# Reading the interface between a minibinder and a CheW-like domain

The target is a CheW-like domain-containing protein from Bacillaceae: MRKKGHKYLVFYTSEEQFAININDIVIIEKVDCEQGDRFDKRIRKVNSYPDCIEGVFAYKRRIIPIVEFEYFLSGRKMIRHEENKIIIIKGKEIDYGILVSDVHSIIELQPDTFVHLYKEHPILMTEKHGEIYIIPDLEDILSAKDMRDIFRNIKNDKSY

The starting binder is a 64-residue minibinder: MSIEEELEEFRKKLEEFAEKVFEKQAAKGMSEEEIEKLKEYLERKAKRVMRMFERFLKRRREEQ

The predicted pose of the binder on its target:
């Protein structure tokens, strides 16, 4: 239960600014750039569904699925850059990560200013000092079903 | 409701949001140049948010 510190990490993928409450963040990791088609050598590719899963990342004896966030949003691959970040987010049952272009800063946002634009849609938006921030629904990025499917595939995958 | 109808409903709400942001900033006093920059900014952001919503709707349909 959180009472204070409406502090949000601001990050982006390409052009949009996003904000997530820092209390939902486990850690931020800098990617370990690698030649070839991987963003990070620590991310093991899996035969995954949905197709936005970059792979799985071993963190403190846990297997964490990594979502390529730009692909999740737009269906286009993110541009690889040495400043790319992996943000590990506290999931409802299991943590997961998002791969993003970079992080900007920590700002204070007031949740009572958040605007819900569509009845059943998870997008929240807010404005501060003329800048627009998107507050994603962290449960909508990977559903409980998606998580179960990913971990079933990992258990059945014998090609390490 | 069709995907086109959902997009149009969202567009209207997004336009209302952008108008409120514009009015709030304009009430602080702005030059003509600042007003034009704000309009361009809001239009650019609205286009991007619309693309995100469209992708959300497509993903929802594919999951069924």
């Amino acid at each position: 239960m959180r009472k204070k510190g409406h502090k949000y990490l601001v990050f982006y993928t390409s052009e949009e600014q996003f904000a997530i409450n820092i209390n939902d963040i486990v850690i931020i990791e800098k990617v370990d750039c690698e030649q070839g088609d991987r963003f990070d050598k620590r991310i093991r590719k899996v035969n995954s569904y949905p197709d936005c899963i970059e792979g799985v990342f071993a963190y403190k004896r846990r297997i964490i699925p990594i979502v390529e966030f730009e692909y999740f949003l737009s269906g286009r691959k993110m541009i690889r850059h040495e400043e790319n970040k992996i943000i590990i987010i506290k999931g409802k049952e299991i943590d997961y990560g998002i791969l993003v272009s970079d992080v900007h800063s920590i700002i204070e946002l007031q949740p009572d200013t958040f605007v819900h634009l569509y009845k059943e849609h998870p997008i929240l938006m807010t404005e501060k000092h003329g800048e627009i921030y998107i507050i994603p629904d962290l449960e909508d990025i990977l559903s409980a079903k998606d998580m179960r499917d990913i971990f079933r595939n990992i258990k059945n995958d014998k090609s390490y | 409701m069709s995907i086109e109808e959902e997009l149009e409903e969202f567009r209207k709400k997004l336009e209302e949001f952008a108008e409120k942001v514009f009015e709030k900033q304009a009430a602080k006093g702005m030059s003509e140049e600042e007003i034009e920059k704000l309009k361009e900014y809001l239009e650019r952001k609205a286009k991007r948010v619309m693309r995100m919503f469209e992708r959300f709707l497509k993903r929802r349909r594919e999951e069924q």

The binder lays two helices across the target. Helix 1 runs along the target's V115, L117 and Y118 and the strand carrying M125 to E127. Helix 2 passes the target's I132, E15 and E16, then F18, F72, L73 and H121.

Every structure and binding effect described here is predicted by computer, not measured in a laboratory. Each design is compared with the parent sequence, meaning the best so far, and mutations always refer to the binder.

## The end of helix 2 and the start of helix 1

Q: The binder's F56 rests against the target's H121, P122 and D140, while its K37 has no lasting contact. What does K37E/F56A do?

A: The design ranks lower and is set aside. A56 only grazes the target's D140, and E37 still makes no steady contact. Removing the ring probably leaves a gap in the interface, though the charge reversal may contribute.

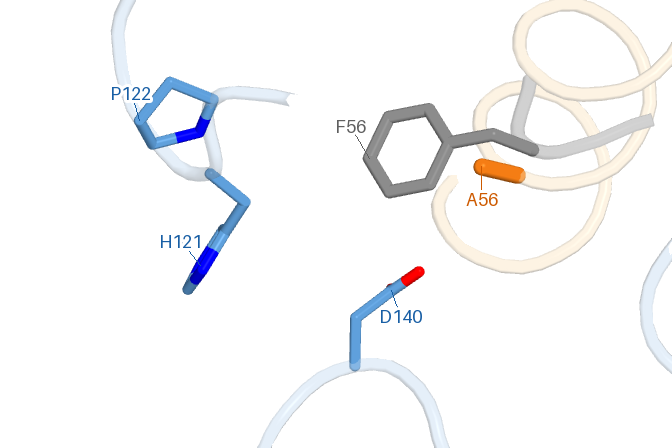
F56A beside the target's H121, P122 and D140, with the old side chain in gray, the new one in orange and target residues in blue. The close-ups each come from a single predicted structure, whose polar contacts are dashed; a bond that most other predictions lack is treated as absent in the text.

Q: On helix 1, F10 lies against the target's L117 and Y118, and E9 has no stable partner. How does E9I/F10I fare?

A: It is predicted to bind better and becomes the parent sequence. Both isoleucines pack against the target's Y118. The binder's F53 now reaches L117 and its K45 forms a salt bridge with the target's E16, while R55 and F56 each give up some packing. Two branched hydrocarbon side chains may cover the tyrosine well, but neither mutation can be credited alone.

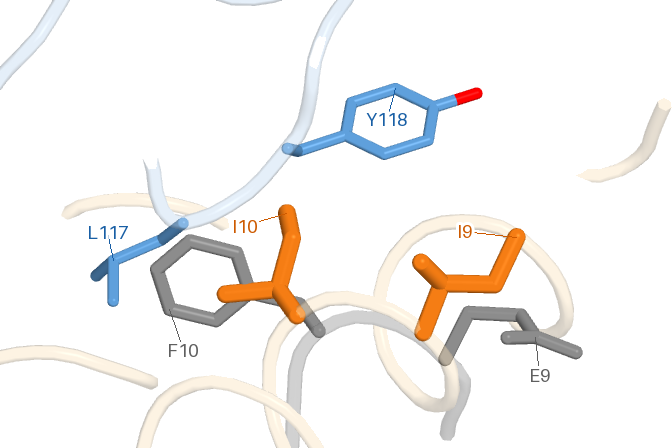
E9I/F10I with the target's L117 and Y118.

Q: The binder's R55 leans on the target's S74. What happens with R55H?

A: This design ranks higher, and H55 is carried forward. The histidine keeps the S74 contact, packs against the target's L73 and hydrogen-bonds to the backbone of F72. A compact polar ring plausibly holds this geometry more easily than a long, flexible arginine.

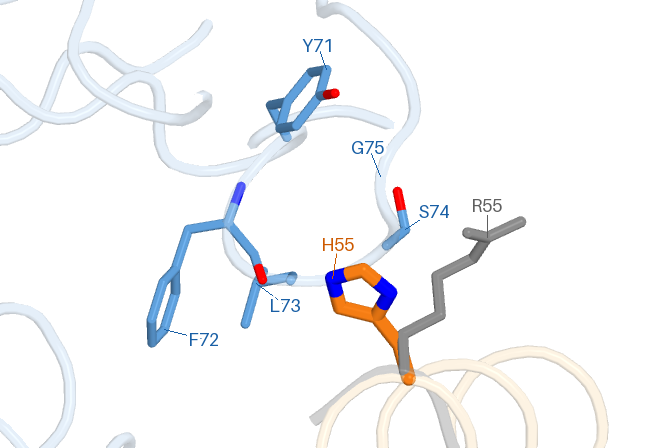
R55H with the target's Y71 through G75.

## Around the target's M125 and F72

Q: The binder's L14 sits on the target's L117 and M125, and its L42 just brushes I132. What should we expect from L14R/L42M?

A: Predicted binding is far weaker, so the parent sequence stays. R14 keeps L117 but loses M125. M42 packs against I132, while the binder's K45 loses its packing there. The likeliest cause is the charge placed on a hydrophobic patch, where shedding water is costly, although L42M is not tested separately.

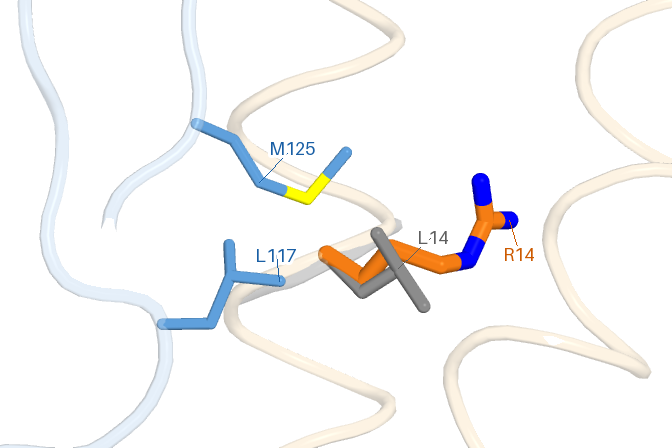
L14R with the target's L117 and M125.

Q: The binder's R59 packs against the target's F72, hydrogen-bonds to its backbone and forms a salt bridge with D140. How does R59M compare?

A: It ranks about the same and is not adopted. M59 holds none of those contacts. Polar interactions near the edge of an interface compete with water, which may be why they add little here.

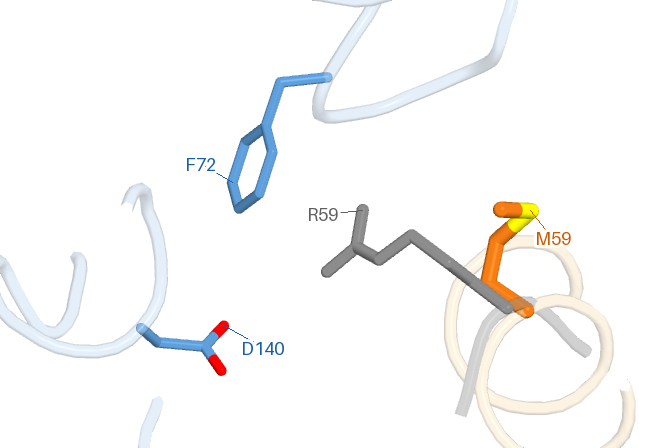
R59M with the target's F72 and D140.

Q: The binder's F17 spans the target's V115, M125, T126 and I132, and its L57 lightly touches Y118. What comes of F17L/L57I?

A: The pair is predicted to bind worse and is dropped. L17 retains only M125, and I57 has no steady contact. New contacts further along helix 2 do not make up the difference. Leucine is hydrophobic too, but it seems too small to cover the surface that the ring does, with the caveat that position 57 also changes.

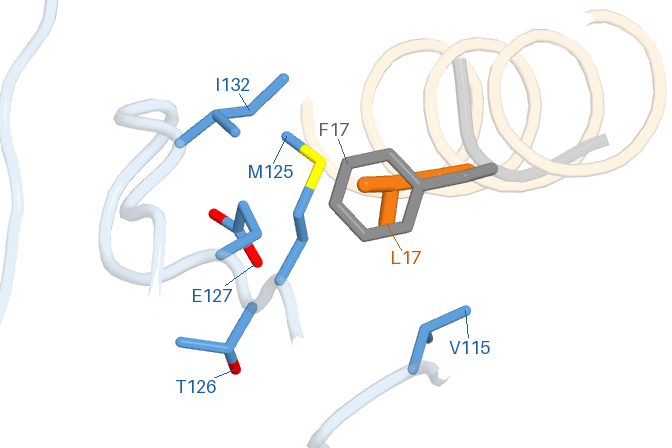
F17L with the target's V115, M125, T126, E127 and I132.

## The polar rim

Q: H55 hydrogen-bonds to the target's F72 backbone and lies against L73 and S74, while the binder's R60 skims Y118 and E120. Where does H55T/R60Y land?

A: It ranks lower, and both mutations are discarded. Y60 finds the target's A144, but T55 loses the hydrogen bond and hardly reaches L73. Threonine is probably too short to stand in for histidine, a reading that fits the earlier gain from R55H, though Y60 may share the blame.

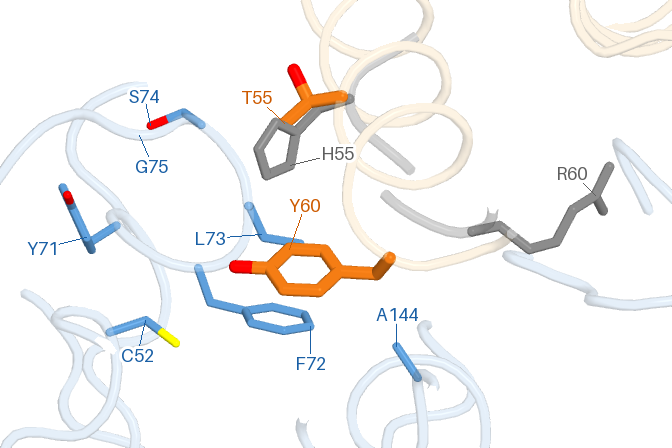
H55T/R60Y with the target's F72, L73, S74 and A144 among the surrounding residues.

Q: The binder's R44 has only a glancing contact with the target's E15, as R60 does with Y118 and E120. What is the effect of R44H/R60K?

A: Predicted binding is essentially unchanged, and the parent sequence stands. H44 makes no lasting contact, and K60 forms a salt bridge with the target's D140. As at position 59, an ion pair with D140 appears to count for little.

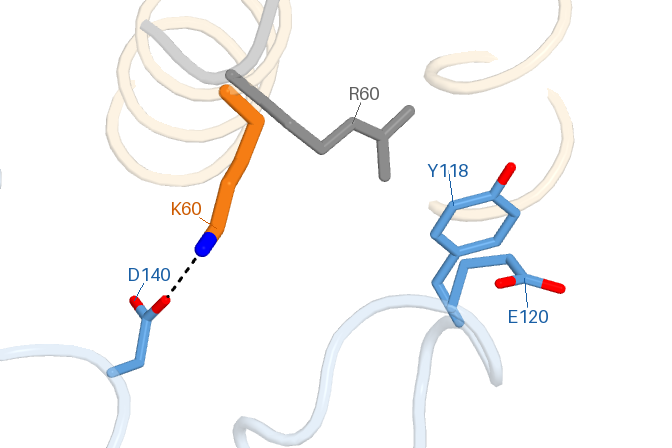
R60K with the target's Y118, E120 and D140.

Q: The binder's Q25 hydrogen-bonds to the target's E127 and packs against G130. What does Q25M do?

A: The design ranks level with the parent sequence and is not kept. M25 gives up the hydrogen bond and lies against the target's H129 and G130. The added packing may roughly repay the lost polar contact.

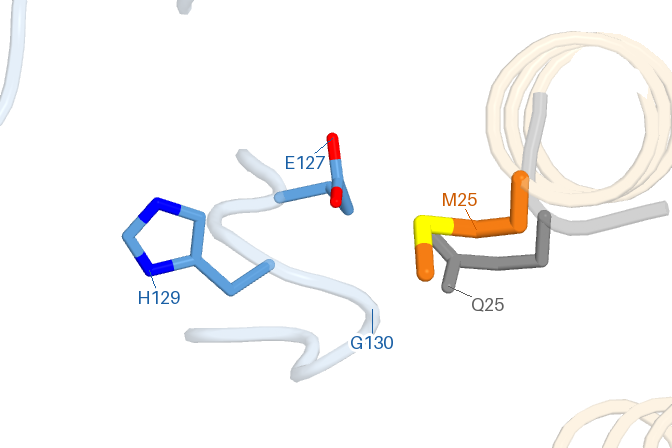
Q25M with the target's E127, H129 and G130.

## The target's L117 to H121 loop

Q: The binder's I9 rests on the target's Y118, and its F56 on H121. How does I9E/F56W turn out?

A: There is no clear difference in predicted binding, so the parent sequence remains. E9 still packs against Y118, and W56 keeps H121 while adding a hydrogen bond to the target's D140. Either both mutations are tolerated or their effects cancel.

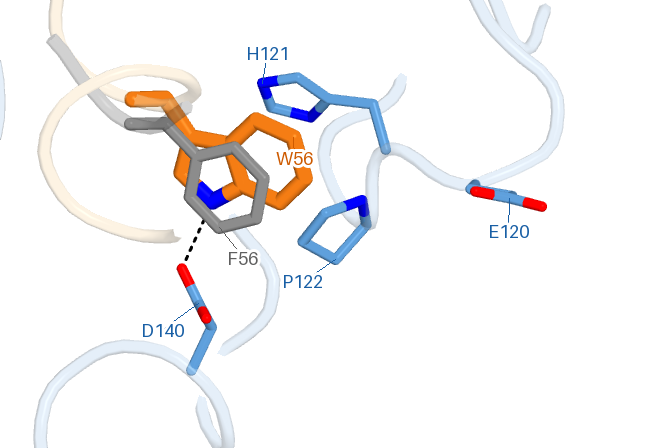
F56W with the target's E120, H121, P122 and D140.

Q: The binder's K13 lies along the target's L117, and its R51 sits near the like-charged R76 of the target. What follows from K13F/R51Q?

A: This design is predicted to bind more weakly and is left behind. F13 touches the same L117, and Q51 scarcely meets R76. Elsewhere, the binder's M52 loses the target's I134, while F56 gains P122. The lost I134 packing could matter, but the contacts give no clear explanation. Adding a ring and removing an apparent repulsion is no guarantee of a gain.

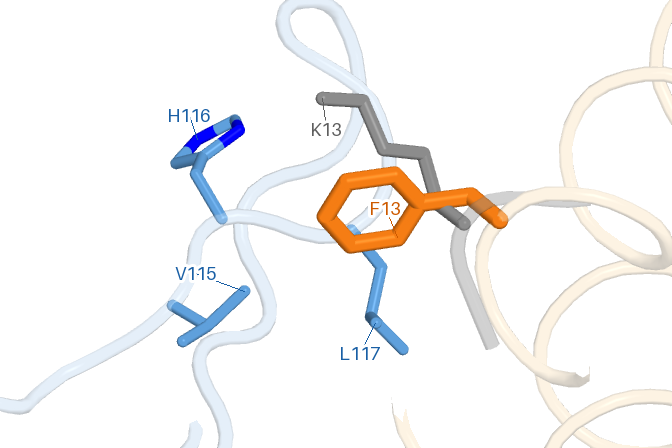
K13F with the target's V115, H116 and L117.

## Helix 2, from the target's E16 to F72

Q: The binder's R48 packs against the target's E16 and forms a salt bridge with it, while A46 has no steady contact. What does A46H/R48E bring?

A: It ranks higher and becomes the parent sequence. H46 still has no steady partner, and E48 packs against the target's E15 and E16, putting negative charges side by side. These contacts do not explain the gain, and the two mutations cannot be separated. The old salt bridge is evidently dispensable, but that does not show that acid beside acid is favorable.

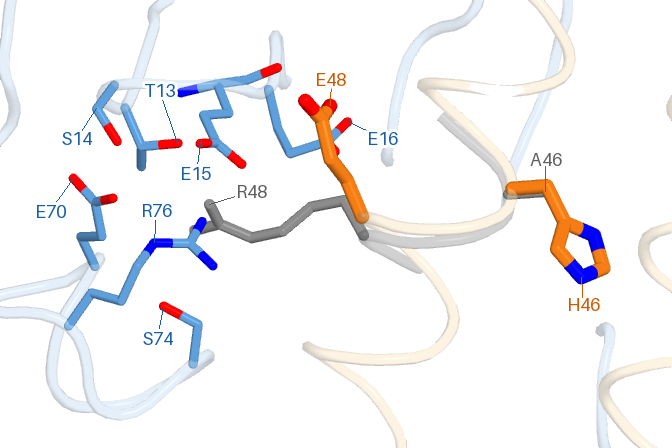
A46H/R48E with the target's E15, E16 and nearby residues, including R76.

Q: In this parent sequence, F56 contacts the target's F72, H121 and P122. What about F56L?

A: The design is predicted to bind more tightly, and L56 is carried forward. Leucine keeps F72 and H121 and trades P122 for L73, while the binder's R59 gains a salt bridge with the target's D51. Shape seems to matter more than bulk here. Alanine appears too short and tryptophan shows no evident advantage, whereas branched leucine may settle more snugly against F72 and L73.

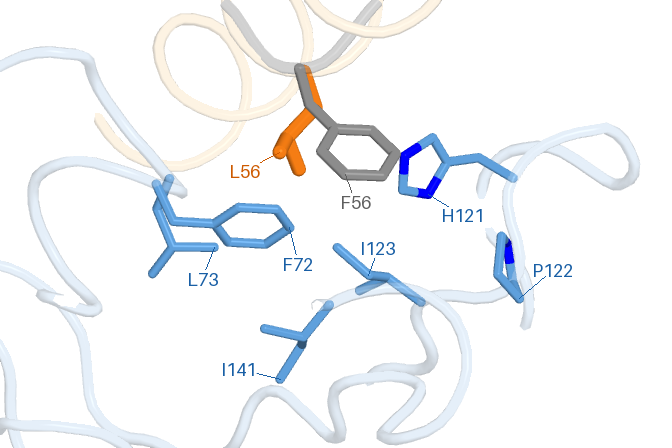
F56L with the target's F72, L73, H121, P122, I123 and I141.

Q: The binder's M52 reaches into a cluster formed by the target's F18, L73, I123 and I134. How does M52I rank?

A: About the same, and methionine stays. I52 only brushes the target's E16, F18, L73 and I134. The binder's K45 gains a salt bridge with E16 as its R51 loses one with E15. The looser packing might be expected to cost something, and the contacts leave it unclear why it does not.

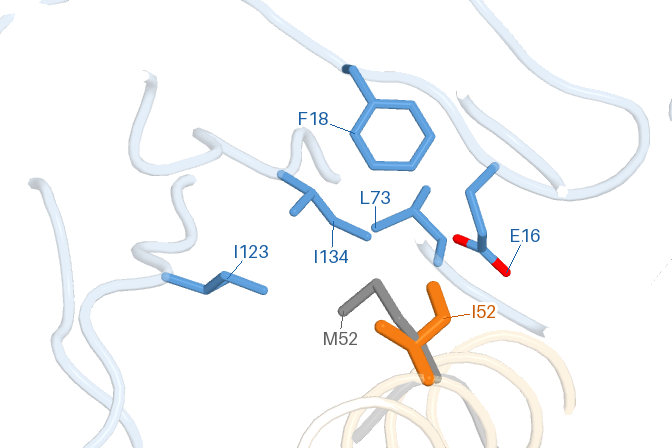
M52I with the target's E16, F18, L73, I123 and I134.

Q: The binder's L56 touches the target's F72, L73 and H121, and its I9 touches Y118. What happens when I9E/L56F restores both starting residues?

A: The design ranks lower, so the parent sequence holds. F56 keeps only H121. E9 still lies on Y118, and the binder's E6 comes close to the like-charged E120 of the target. Since F56L helps on its own and I9E has already appeared in a neutral design, position 56 is the more likely cause.

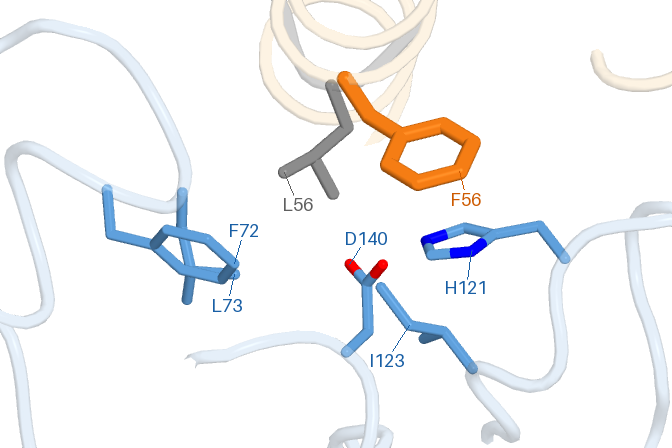
L56F with the target's F72, L73, H121, I123 and D140.

## The middle of helix 1

Q: The binder's K13 packs against the target's L117, and its R44 now has no regular contact. What does K13P/R44K do?

A: It is predicted to bind about as well and is not taken up. P13 still meets L117, K44 stays free, and the binder's Y41 loses a hydrogen bond to the target's E131. The lysine at 13 seems unnecessary. Proline usually disrupts a helix, however, so this apparent tolerance deserves caution.

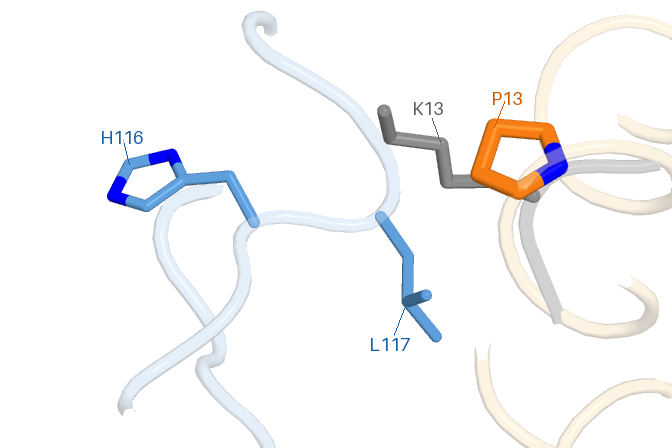
K13P with the target's H116 and L117.

Q: The ring of the binder's F17 covers the target's V115, M125, T126 and I132. What is the result of F17G?

A: The design ranks far lower and is rejected. No reliable bound arrangement is predicted, so there are no new contacts to read. Glycine removes the whole side chain and also favors a helix poorly. Together with the leucine variant, this suggests that the ring anchors the interface.

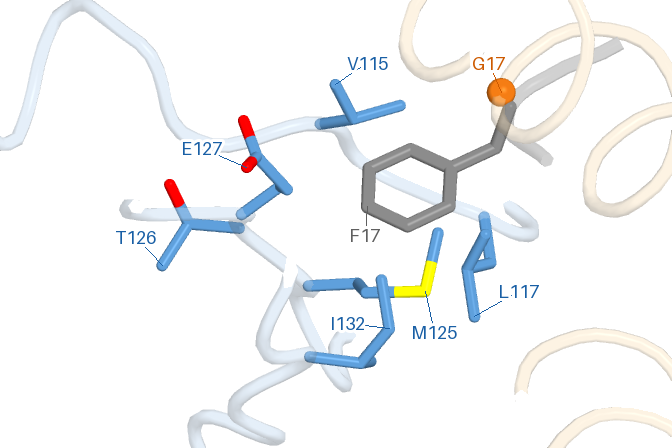
F17G with the target's V115, L117, M125, T126, E127 and I132.

## What this target wants from a binder

The best design carries E9I/F10I/A46H/R48E/R55H/F56L. It ranks far higher than the start, and its interface is predicted with confidence.

Its sequence is: MSIEEELEIIRKKLEEFAEKVFEKQAAKGMSEEEIEKLKEYLERKHKEVMRMFEHLLKRRREEQ

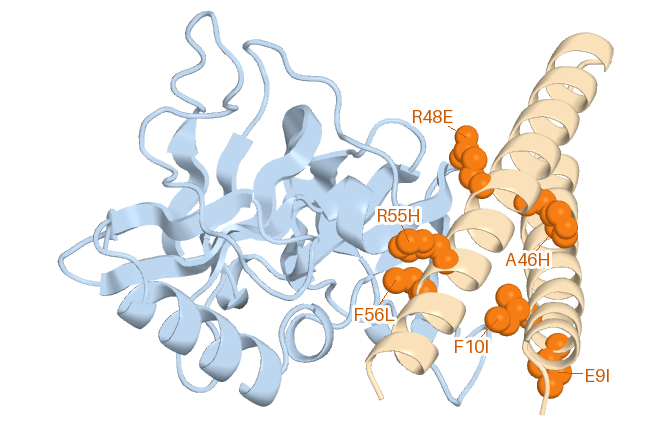
The whole final complex, with the target in pale blue, the binder in pale orange and side chains that differ from the start as orange spheres.

On helix 1, the predictions favor a large aromatic ring at binder position 17, spanning the target's V115, M125, T126 and I132. They also favor a hydrophobic residue at 14 against L117 and M125. Isoleucines at 9 and 10 suit the target's Y118 as a pair, although 9 appears the less demanding.

On helix 2, they favor histidine at 55, which reaches the target's F72 backbone, and leucine at 56, against F72, L73 and H121. Position 52 accepts methionine or isoleucine. The binder's Y41, K45, V49 and F53 also line the interface but are never varied. H46 and E48 are favored together, for reasons the contacts do not reveal.

The predictions argue against shrinking 17 and, with less certainty because other mutations come along, against a charge at 14, short side chains at 55 or 56, and the K13F/R51Q combination. Changing polar contacts at 25, 59 and 60 brings no predicted gain, so fitting the hydrophobic surface looks more rewarding than adding salt bridges around it.